# Nanobody edits against an HMA domain-containing protein

Target, an HMA domain-containing protein from Magnetovibrionaceae: MISDILVLFSAPQSELDMSRAISRLMEIDTSVLAHRKEGSERLLLVKFSPQTVSPNAILQALRGVGFTVSIAGG

Starting nanobody, numbered sequentially along the chain: QVQLQESGGGLVQPGGSLRLSCAASGFIFSIEAYRWYRQAPGEEREFVAFIYLPLGLINYADSVKGRFTISRDNGKNTLYLQMNSLKPEDTAVYFCVAQADWSLPSWGQGTQVTVSS

In silico complex, binder last:
Amino acid sequence: MISDILVLFSAPQSELDMSRAISRLMEIDTSVLAHRKEGSERLLLVKFSPQTVSPNAILQALRGVGFTVSIAGG
Amino acid sequence: QVQLQESGGGLVQPGGSLRLSCAASGFIFSIEAYRWYRQAPGEEREFVAFIYLPLGLINYADSVKGRFTISRDNGKNTLYLQMNSLKPEDTAVYFCVAQADWSLPSWGQGTQVTVSS
Repeated sequence: MISDILVLFSAPQSELDMSRAISRLMEIDTSVLAHRKEGSERLLLVKFSPQTVSPNAILQALRGVGFTVSIAGG
Repeated sequence: QVQLQESGGGLVQPGGSLRLSCAASGFIFSIEAYRWYRQAPGEEREFVAFIYLPLGLINYADSVKGRFTISRDNGKNTLYLQMNSLKPEDTAVYFCVAQADWSLPSWGQGTQVTVSS
């Protein structure tokens, strides 16, 4: 089973910073894929297996490398 | 479904090199990420490297940076891991992992790498 969350960054992120965020998330768990939301500098769609990683772990991983993030729509 | 077959493992002396291959078949056109993981006996699986195709992003675990290189062939069906300056601590079964969108990762069977004098 694959779930998703929409991660909201507090400020617009450059393509480089977004790539850094994606790279960090793909390292925390083998189930994670992350896609930049089209047309947005502040939204990242993160797909994951809830059996192996949680939304809180996703947020904490990004916060651990210096991003200010929350879950959008929720 | 994606099927993965690793090859190229073996016994090598410290400081030596090996190149691992991973042949991918099945519904490979939907794959978005390839990863290498490794597992030593009695230990948890450890991230080694990934390539994320939509952005061309490549990254490595700190323990292998500068020594290992992940790549793919032009036909996009084979993933490689070039391993240089091998150390005894690199001894493990190495797994190729592929992940399509909205899917759990698919794992190969693994190939043994042994670094010993």

All structures and binding effects here are model predictions, and experiments might show otherwise.

## CDR3 and the centre of the interface

With D101S and W102F, predicted binding weakens. The binder's Asp101 forms a salt bridge with target Lys47, which serine reduces to a hydrogen bond. Phenylalanine at 102 still lies against target Ile2 and Lys47 but misses Asp4, which the larger tryptophan reaches. Either loss could be responsible.

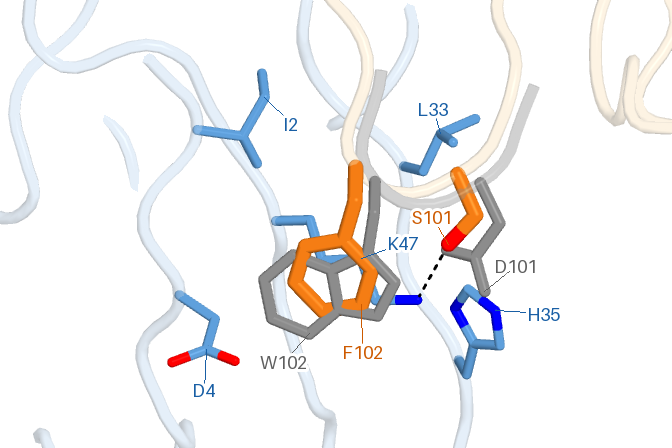
D101S and W102F near target Ile2, Asp4 and Lys47, with old side chains gray, new ones orange and target residues blue. In every panel, a dashed line is a polar contact in that particular model; a bond that most other predictions lack is treated as absent in the text.

After R35Y and Y52A, the binder likely binds far more loosely, and no reliable pose emerges. In the working design, Arg35 in CDR1 hydrogen-bonds to the target backbone at Met26, Thr30 and Val32, while Tyr52 in CDR2 covers target Ile22, Met26 and Leu33 and bonds to the Ala34 backbone. Removing both polar anchors together may explain the result.

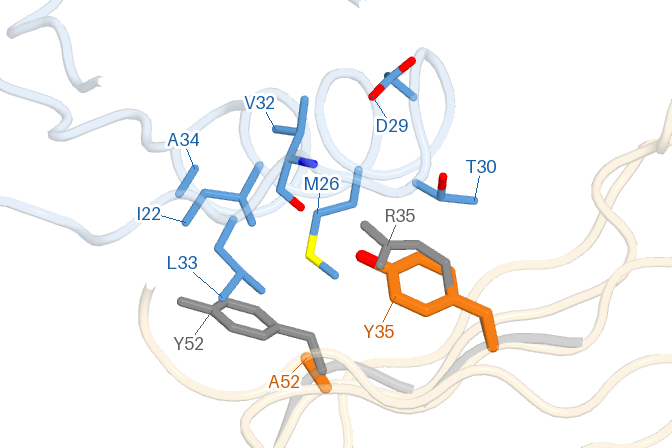
R35Y and Y52A, overlaid on the working design's pose, near target Met26, Thr30, Val32 and Ala34.

## CDR2 and the contact with target Lys47

When P54I is introduced into the working design, predicted binding improves, and the edit is kept. Neither residue at this CDR2 position touches the target consistently. However, the binder's Leu55 now meets target Ile22 and His35, and its Arg35 adds a bond to the backbone of target Asp29. Releasing proline's backbone constraint may let the loop settle differently.

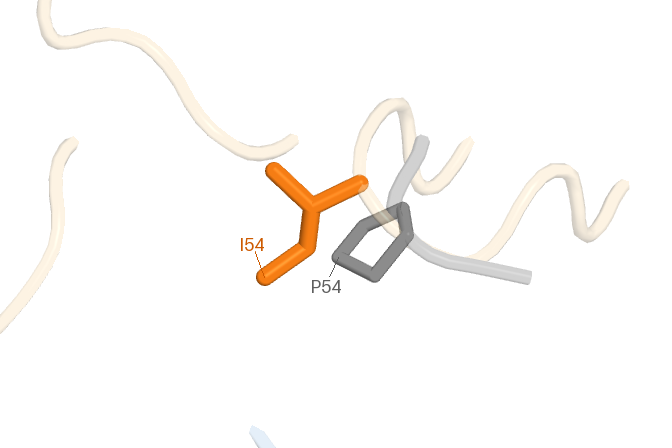
P54I, with no target residue close enough to be drawn.

For the L57F mutant, predicted affinity falls sharply relative to the working design. Phenylalanine rests on the same target helix residues as leucine, Ser19 and Ile22, but the binder's Leu55 loses both its new contacts. The bulkier ring may displace CDR2. Leucine stays.

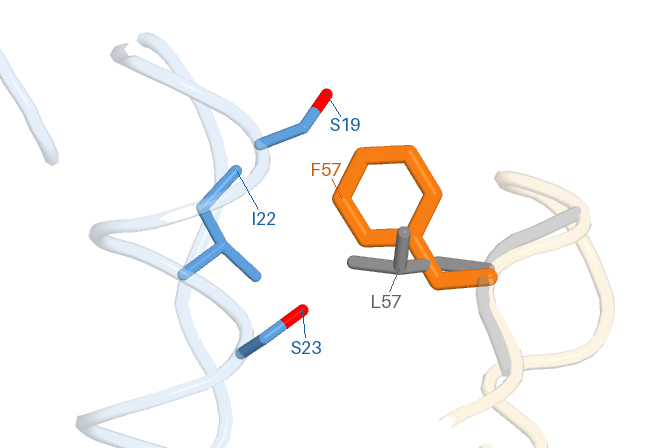
L57F beside target Ser19, Ile22 and Ser23.

The D101R edit is expected to make the binder's hold much looser. Arginine puts a positive charge beside target Lys47, where aspartate supplied a negative one. Trading a salt bridge for repulsion is the probable cause, although the binder's Leu55 also leaves target His35.

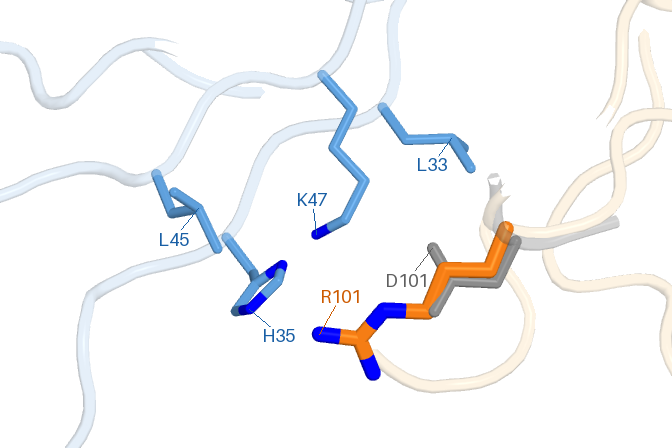
D101R near target Leu33, His35 and Lys47.

With Y52I, modelled binding weakens. Of tyrosine's contacts with target Ile22, Met26, Leu33 and Ala34, isoleucine retains only Met26, and the binder's Leu55 also disengages. Isoleucine's side chain cannot hydrogen-bond to the Ala34 backbone, which may matter more than its smaller size.

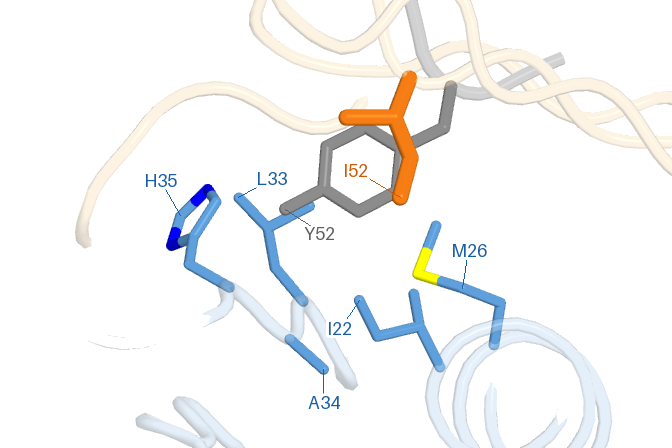
Y52I near target Ile22, Met26, Leu33 and Ala34.

## CDR3 and the contacts around target Met26 and Thr30

After F50I and P105N, the binder likely binds far more loosely, with no dependable pose. In the working design, Phe50 in CDR2 lies on target Ser23 and Met26, and Pro105 in CDR3 on target Thr30 and Ser31. Both rings offer nonpolar packing surfaces, but their contributions cannot be separated here.

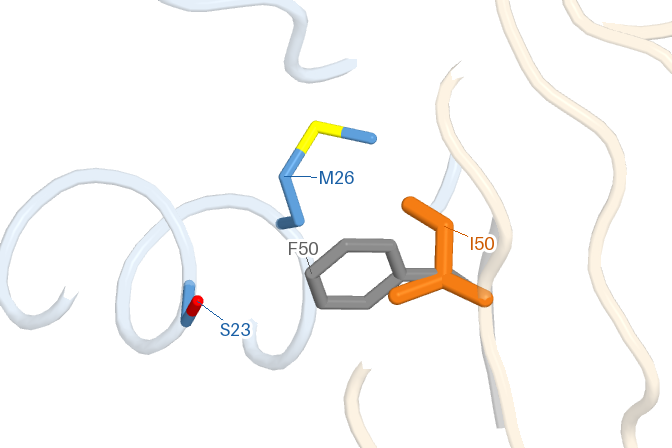
F50I, overlaid on the working design's pose, beside target Ser23 and Met26.

When V97R and D101S enter the working design, predicted binding declines steeply. Arginine touches target Thr30 as valine does, and serine again replaces the salt bridge to target Lys47 with a hydrogen bond. The binder's Gln99, Trp102 and Pro105 also lose contacts, suggesting a wider disturbance of CDR3.

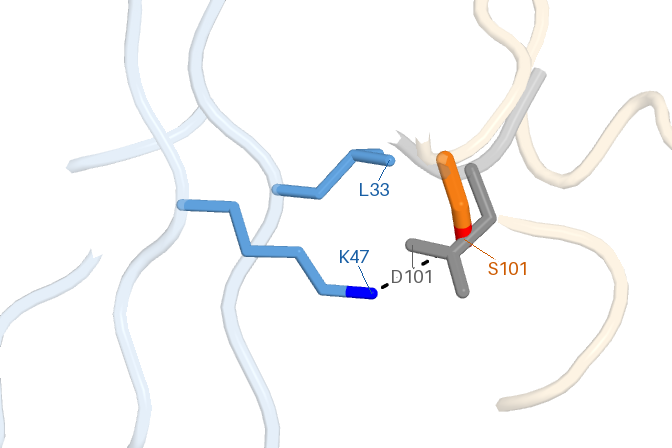
D101S near target Leu33 and Lys47.

For the mutant with S103A and P105D, predicted affinity falls greatly, and the pose is uncertain. The binder's Ser103 only grazes target Ile2, whereas its Pro105 sits against target Thr30 and Ser31. Aspartate may be a poor substitute for a ring that both packs and stiffens the loop, though neither edit is tested alone.

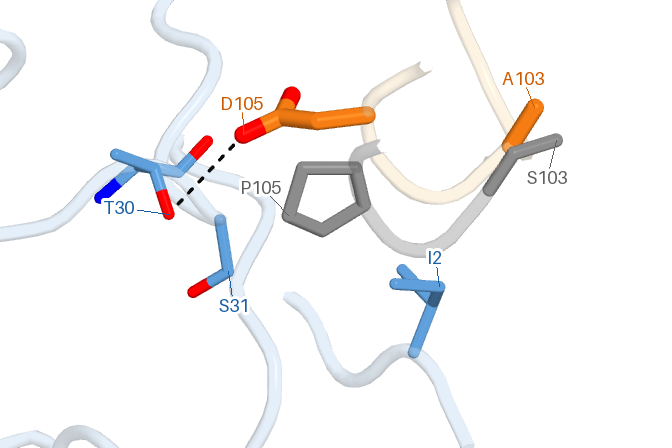
S103A and P105D near target Ile2, Thr30 and Ser31.

Together, W102F and L104S are predicted to leave the hold much looser. Phenylalanine again misses target Asp4, and serine scarcely reaches target Ile2, which leucine covers. The binder's Gln99 also loses its bond to the backbone of target Ser31. Shrinking both side chains probably leaves too little hydrophobic surface against the target's N-terminus.

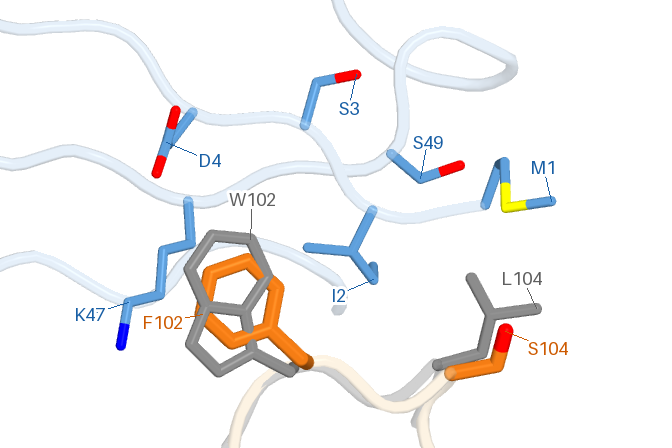
W102F and L104S near target Ile2, Asp4 and Lys47.

With L55F and L104Y, computed binding weakens. Phenylalanine at 55 keeps target His35 but loses Ile22. Tyrosine at 104 extends beyond target Ile2 to Met1 and Ser49 and bonds to the Met1 backbone. These added contacts bring no net gain, and it is unclear which edit carries the cost.

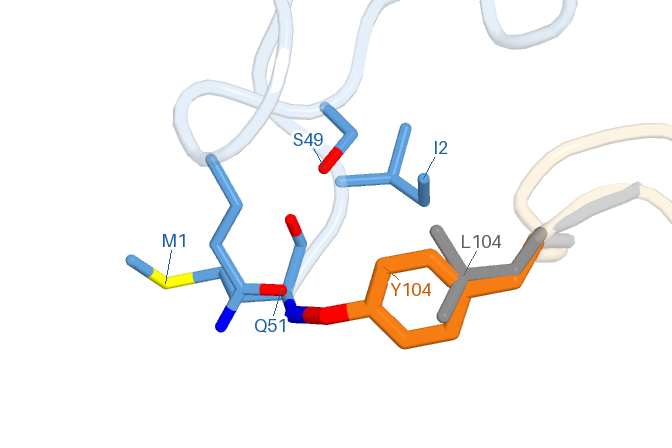
L104Y near target Met1, Ile2 and Ser49.

After R35Y and L104N, the binder likely binds far more loosely, and its placement is unresolved. Tyrosine's single hydroxyl could hardly reproduce arginine's bonds to the target backbone at Met26, Asp29, Thr30 and Val32. Polar asparagine is also a less natural partner than leucine for target Ile2.

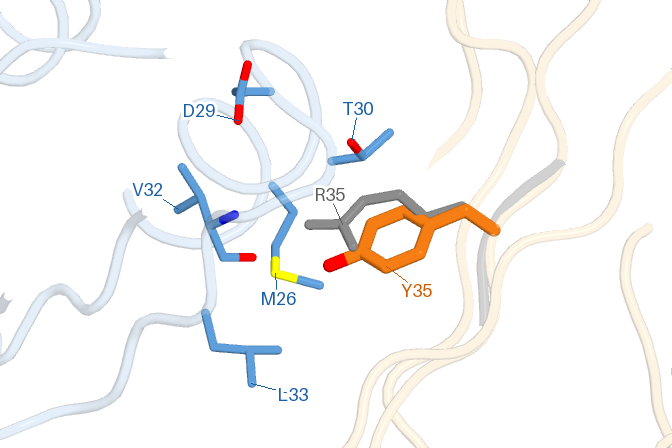
R35Y, overlaid on the working design's pose, near target Met26, Asp29, Thr30 and Val32.

When F50L and W102F are introduced, predicted binding declines sharply. Leucine at 50 keeps target Met26 but gives up Ser23, and phenylalanine at 102 once more lacks target Asp4. A new bond from the binder's framework Tyr37 to the backbone of target Glu27 apparently cannot offset shrinking both aromatic side chains.

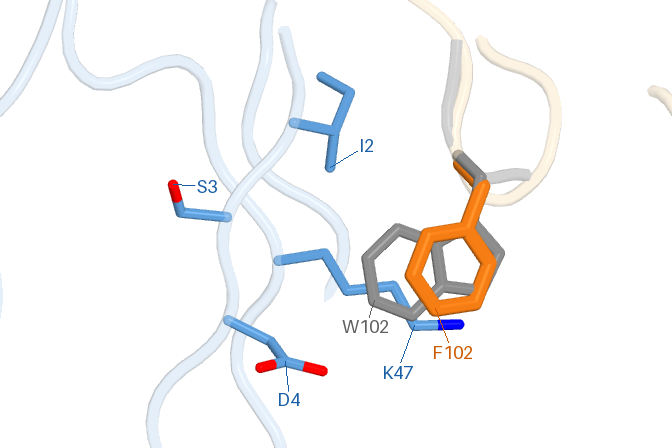
W102F near target Ile2, Asp4 and Lys47.

## CDR1 and CDR2 beside the target strand

For the mutant with I28T and E32S, predicted affinity rises, and it becomes the working design. Position 28 in CDR1 has no lasting target contact before or after, and serine at 32 only brushes target Leu33, against which glutamate packs. The binder's Tyr37 gains a hydrogen bond to target Thr30, while its Arg35 loses the bond to target Asp29. These contacts do not clearly explain the gain.

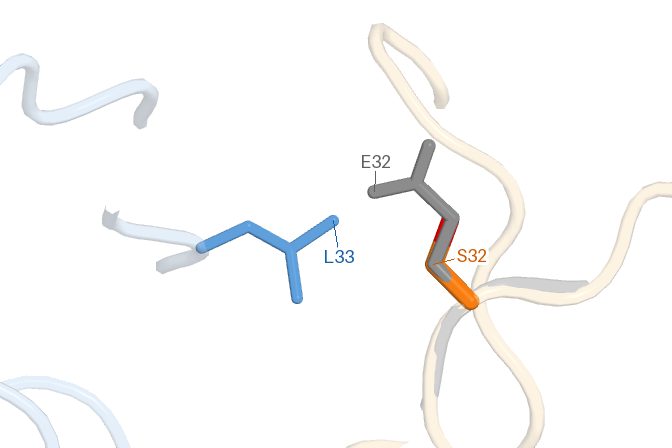
E32S beside target Leu33.

The edits Y52N and L55A are expected to make the hold tighter, and both are carried forward. Asparagine at 52 gives up much of tyrosine's packing but keeps target Met26 and, unlike isoleucine, the bond to the backbone of target Ala34. Alanine at 55 contacts target His35, where leucine was touching Ile22. The binder's Ile54 now reaches target Leu33 and His35, and its Asn59 bonds to target Ser23. The smaller pair may let CDR2 sit closer while preserving the backbone bond.

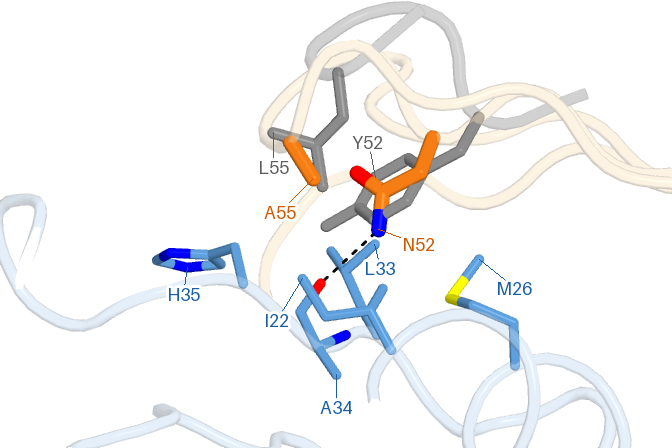
Y52N and L55A near target Met26, Leu33, Ala34 and His35.

## CDR3 and the target helix

With D101W and L104Y, predicted binding weakens greatly. Tryptophan spreads across target Leu33, His35, Leu45 and Lys47, and its backbone bonds to Lys47, but the salt bridge is gone. Tyrosine again reaches target Met1 and Ser49. The binder's Ile54 loses target Leu33, and its Trp102 loses target Asp4. The added bulk may crowd existing contacts without making up for the charge pair.

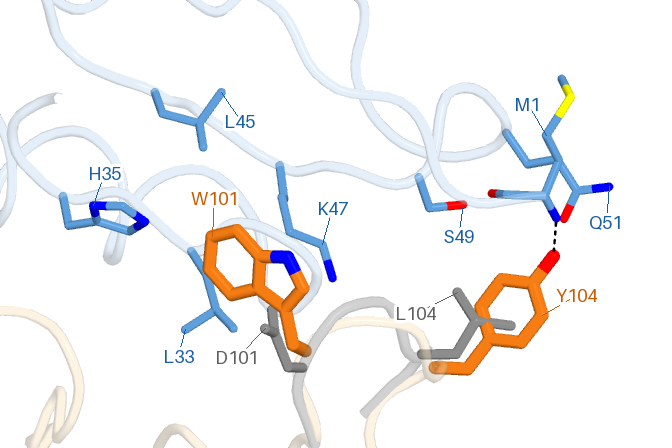
D101W and L104Y near target Met1, Leu33, His35 and Lys47.

After R35K and F50Y, the binder likely binds much more loosely. Lysine keeps arginine's backbone bonds and adds one to target Asp29, but no longer packs against target Thr30. Tyrosine preserves phenylalanine's contacts and adds a hydrogen bond to target Ser23, while the binder's Ile54 loses target Leu33. Such modest shifts do not readily account for so large a drop.

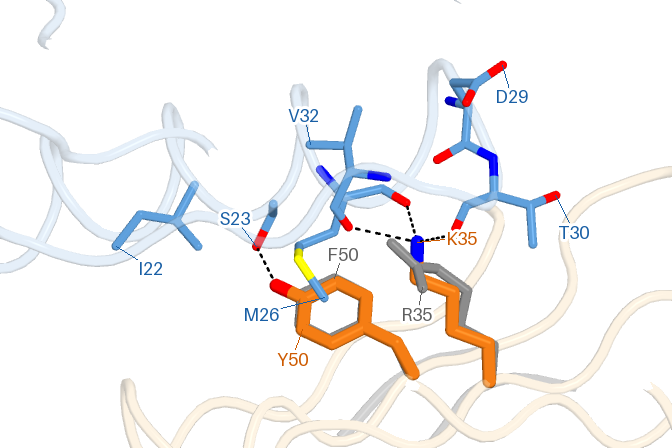
R35K and F50Y near target Ser23, Met26, Thr30 and Val32.

When F50I and L57M enter the working design, predicted binding declines steeply. Isoleucine retains target Met26 but not Ser23, while methionine matches leucine's contacts with target Ser19 and Ile22. The binder's Arg35 loses its bond to the Met26 backbone, and its Ile54 and Leu104 also lose contacts. Phenylalanine's flat ring may help position the binder on the helix, although the methionine could share responsibility.

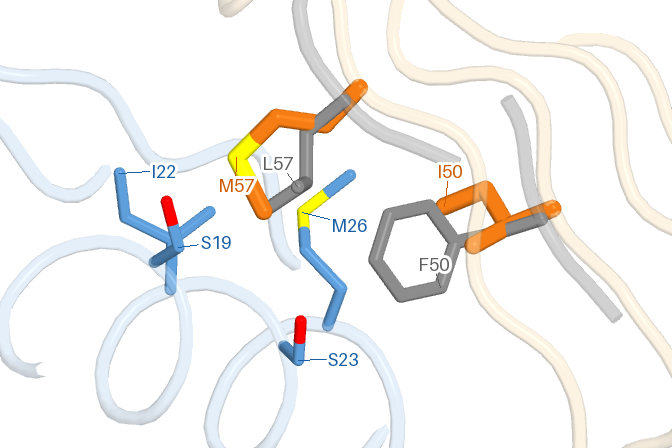
F50I and L57M near target Ser19, Ile22, Ser23 and Met26.

## The complete interface

The best design carries I28T, E32S, Y52N, P54I and L55A. It is predicted to bind far better than the starting nanobody, and its interface is modelled with confidence.

Final sequence: QVQLQESGGGLVQPGGSLRLSCAASGFTFSISAYRWYRQAPGEEREFVAFINLIAGLINYADSVKGRFTISRDNGKNTLYLQMNSLKPEDTAVYFCVAQADWSLPSWGQGTQVTVSS

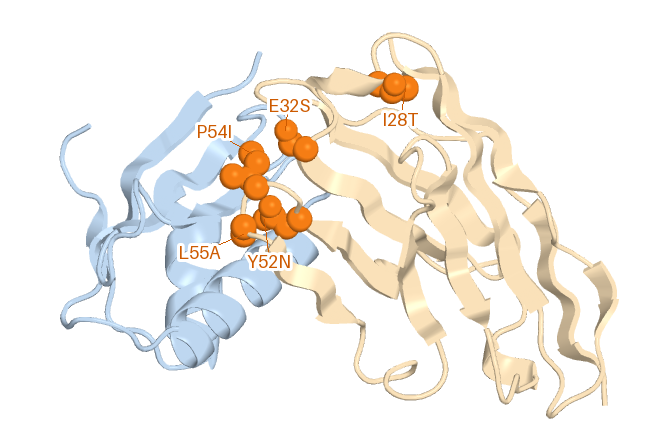
The final complex, with the target pale blue, the binder pale orange and side chains that differ from the start as orange spheres.

The predictions favor a binder that combines hydrogen bonds to the target backbone with closely fitted packing. At the centre, they favor arginine at binder position 35 for the backbone of target Met26, Thr30 and Val32, with the binder's Tyr37, Pro105 and Trp107 gathered around Thr30. On the target helix, they favor phenylalanine at 50 against Ser23 and Met26, and leucine at 57 against Ser19 and Ile22. Along the target strand, they favor a side chain at 52 that can bond to the Ala34 backbone, best as asparagine combined with isoleucine at 54 and alanine at 55. In CDR3, they favor aspartate at 101 opposite target Lys47, tryptophan at 102 spanning target Ile2, Asp4 and Lys47, and leucine at 104 against Ile2.

The clearest things to avoid, each tested alone, are a positive charge at 101, a bulky ring at 57 and a purely nonpolar replacement such as isoleucine at 52. Every mutant altering binder position 35, 50, 102, 104 or 105 also has weaker predicted binding, though always alongside a second edit, so those preferences are less certain.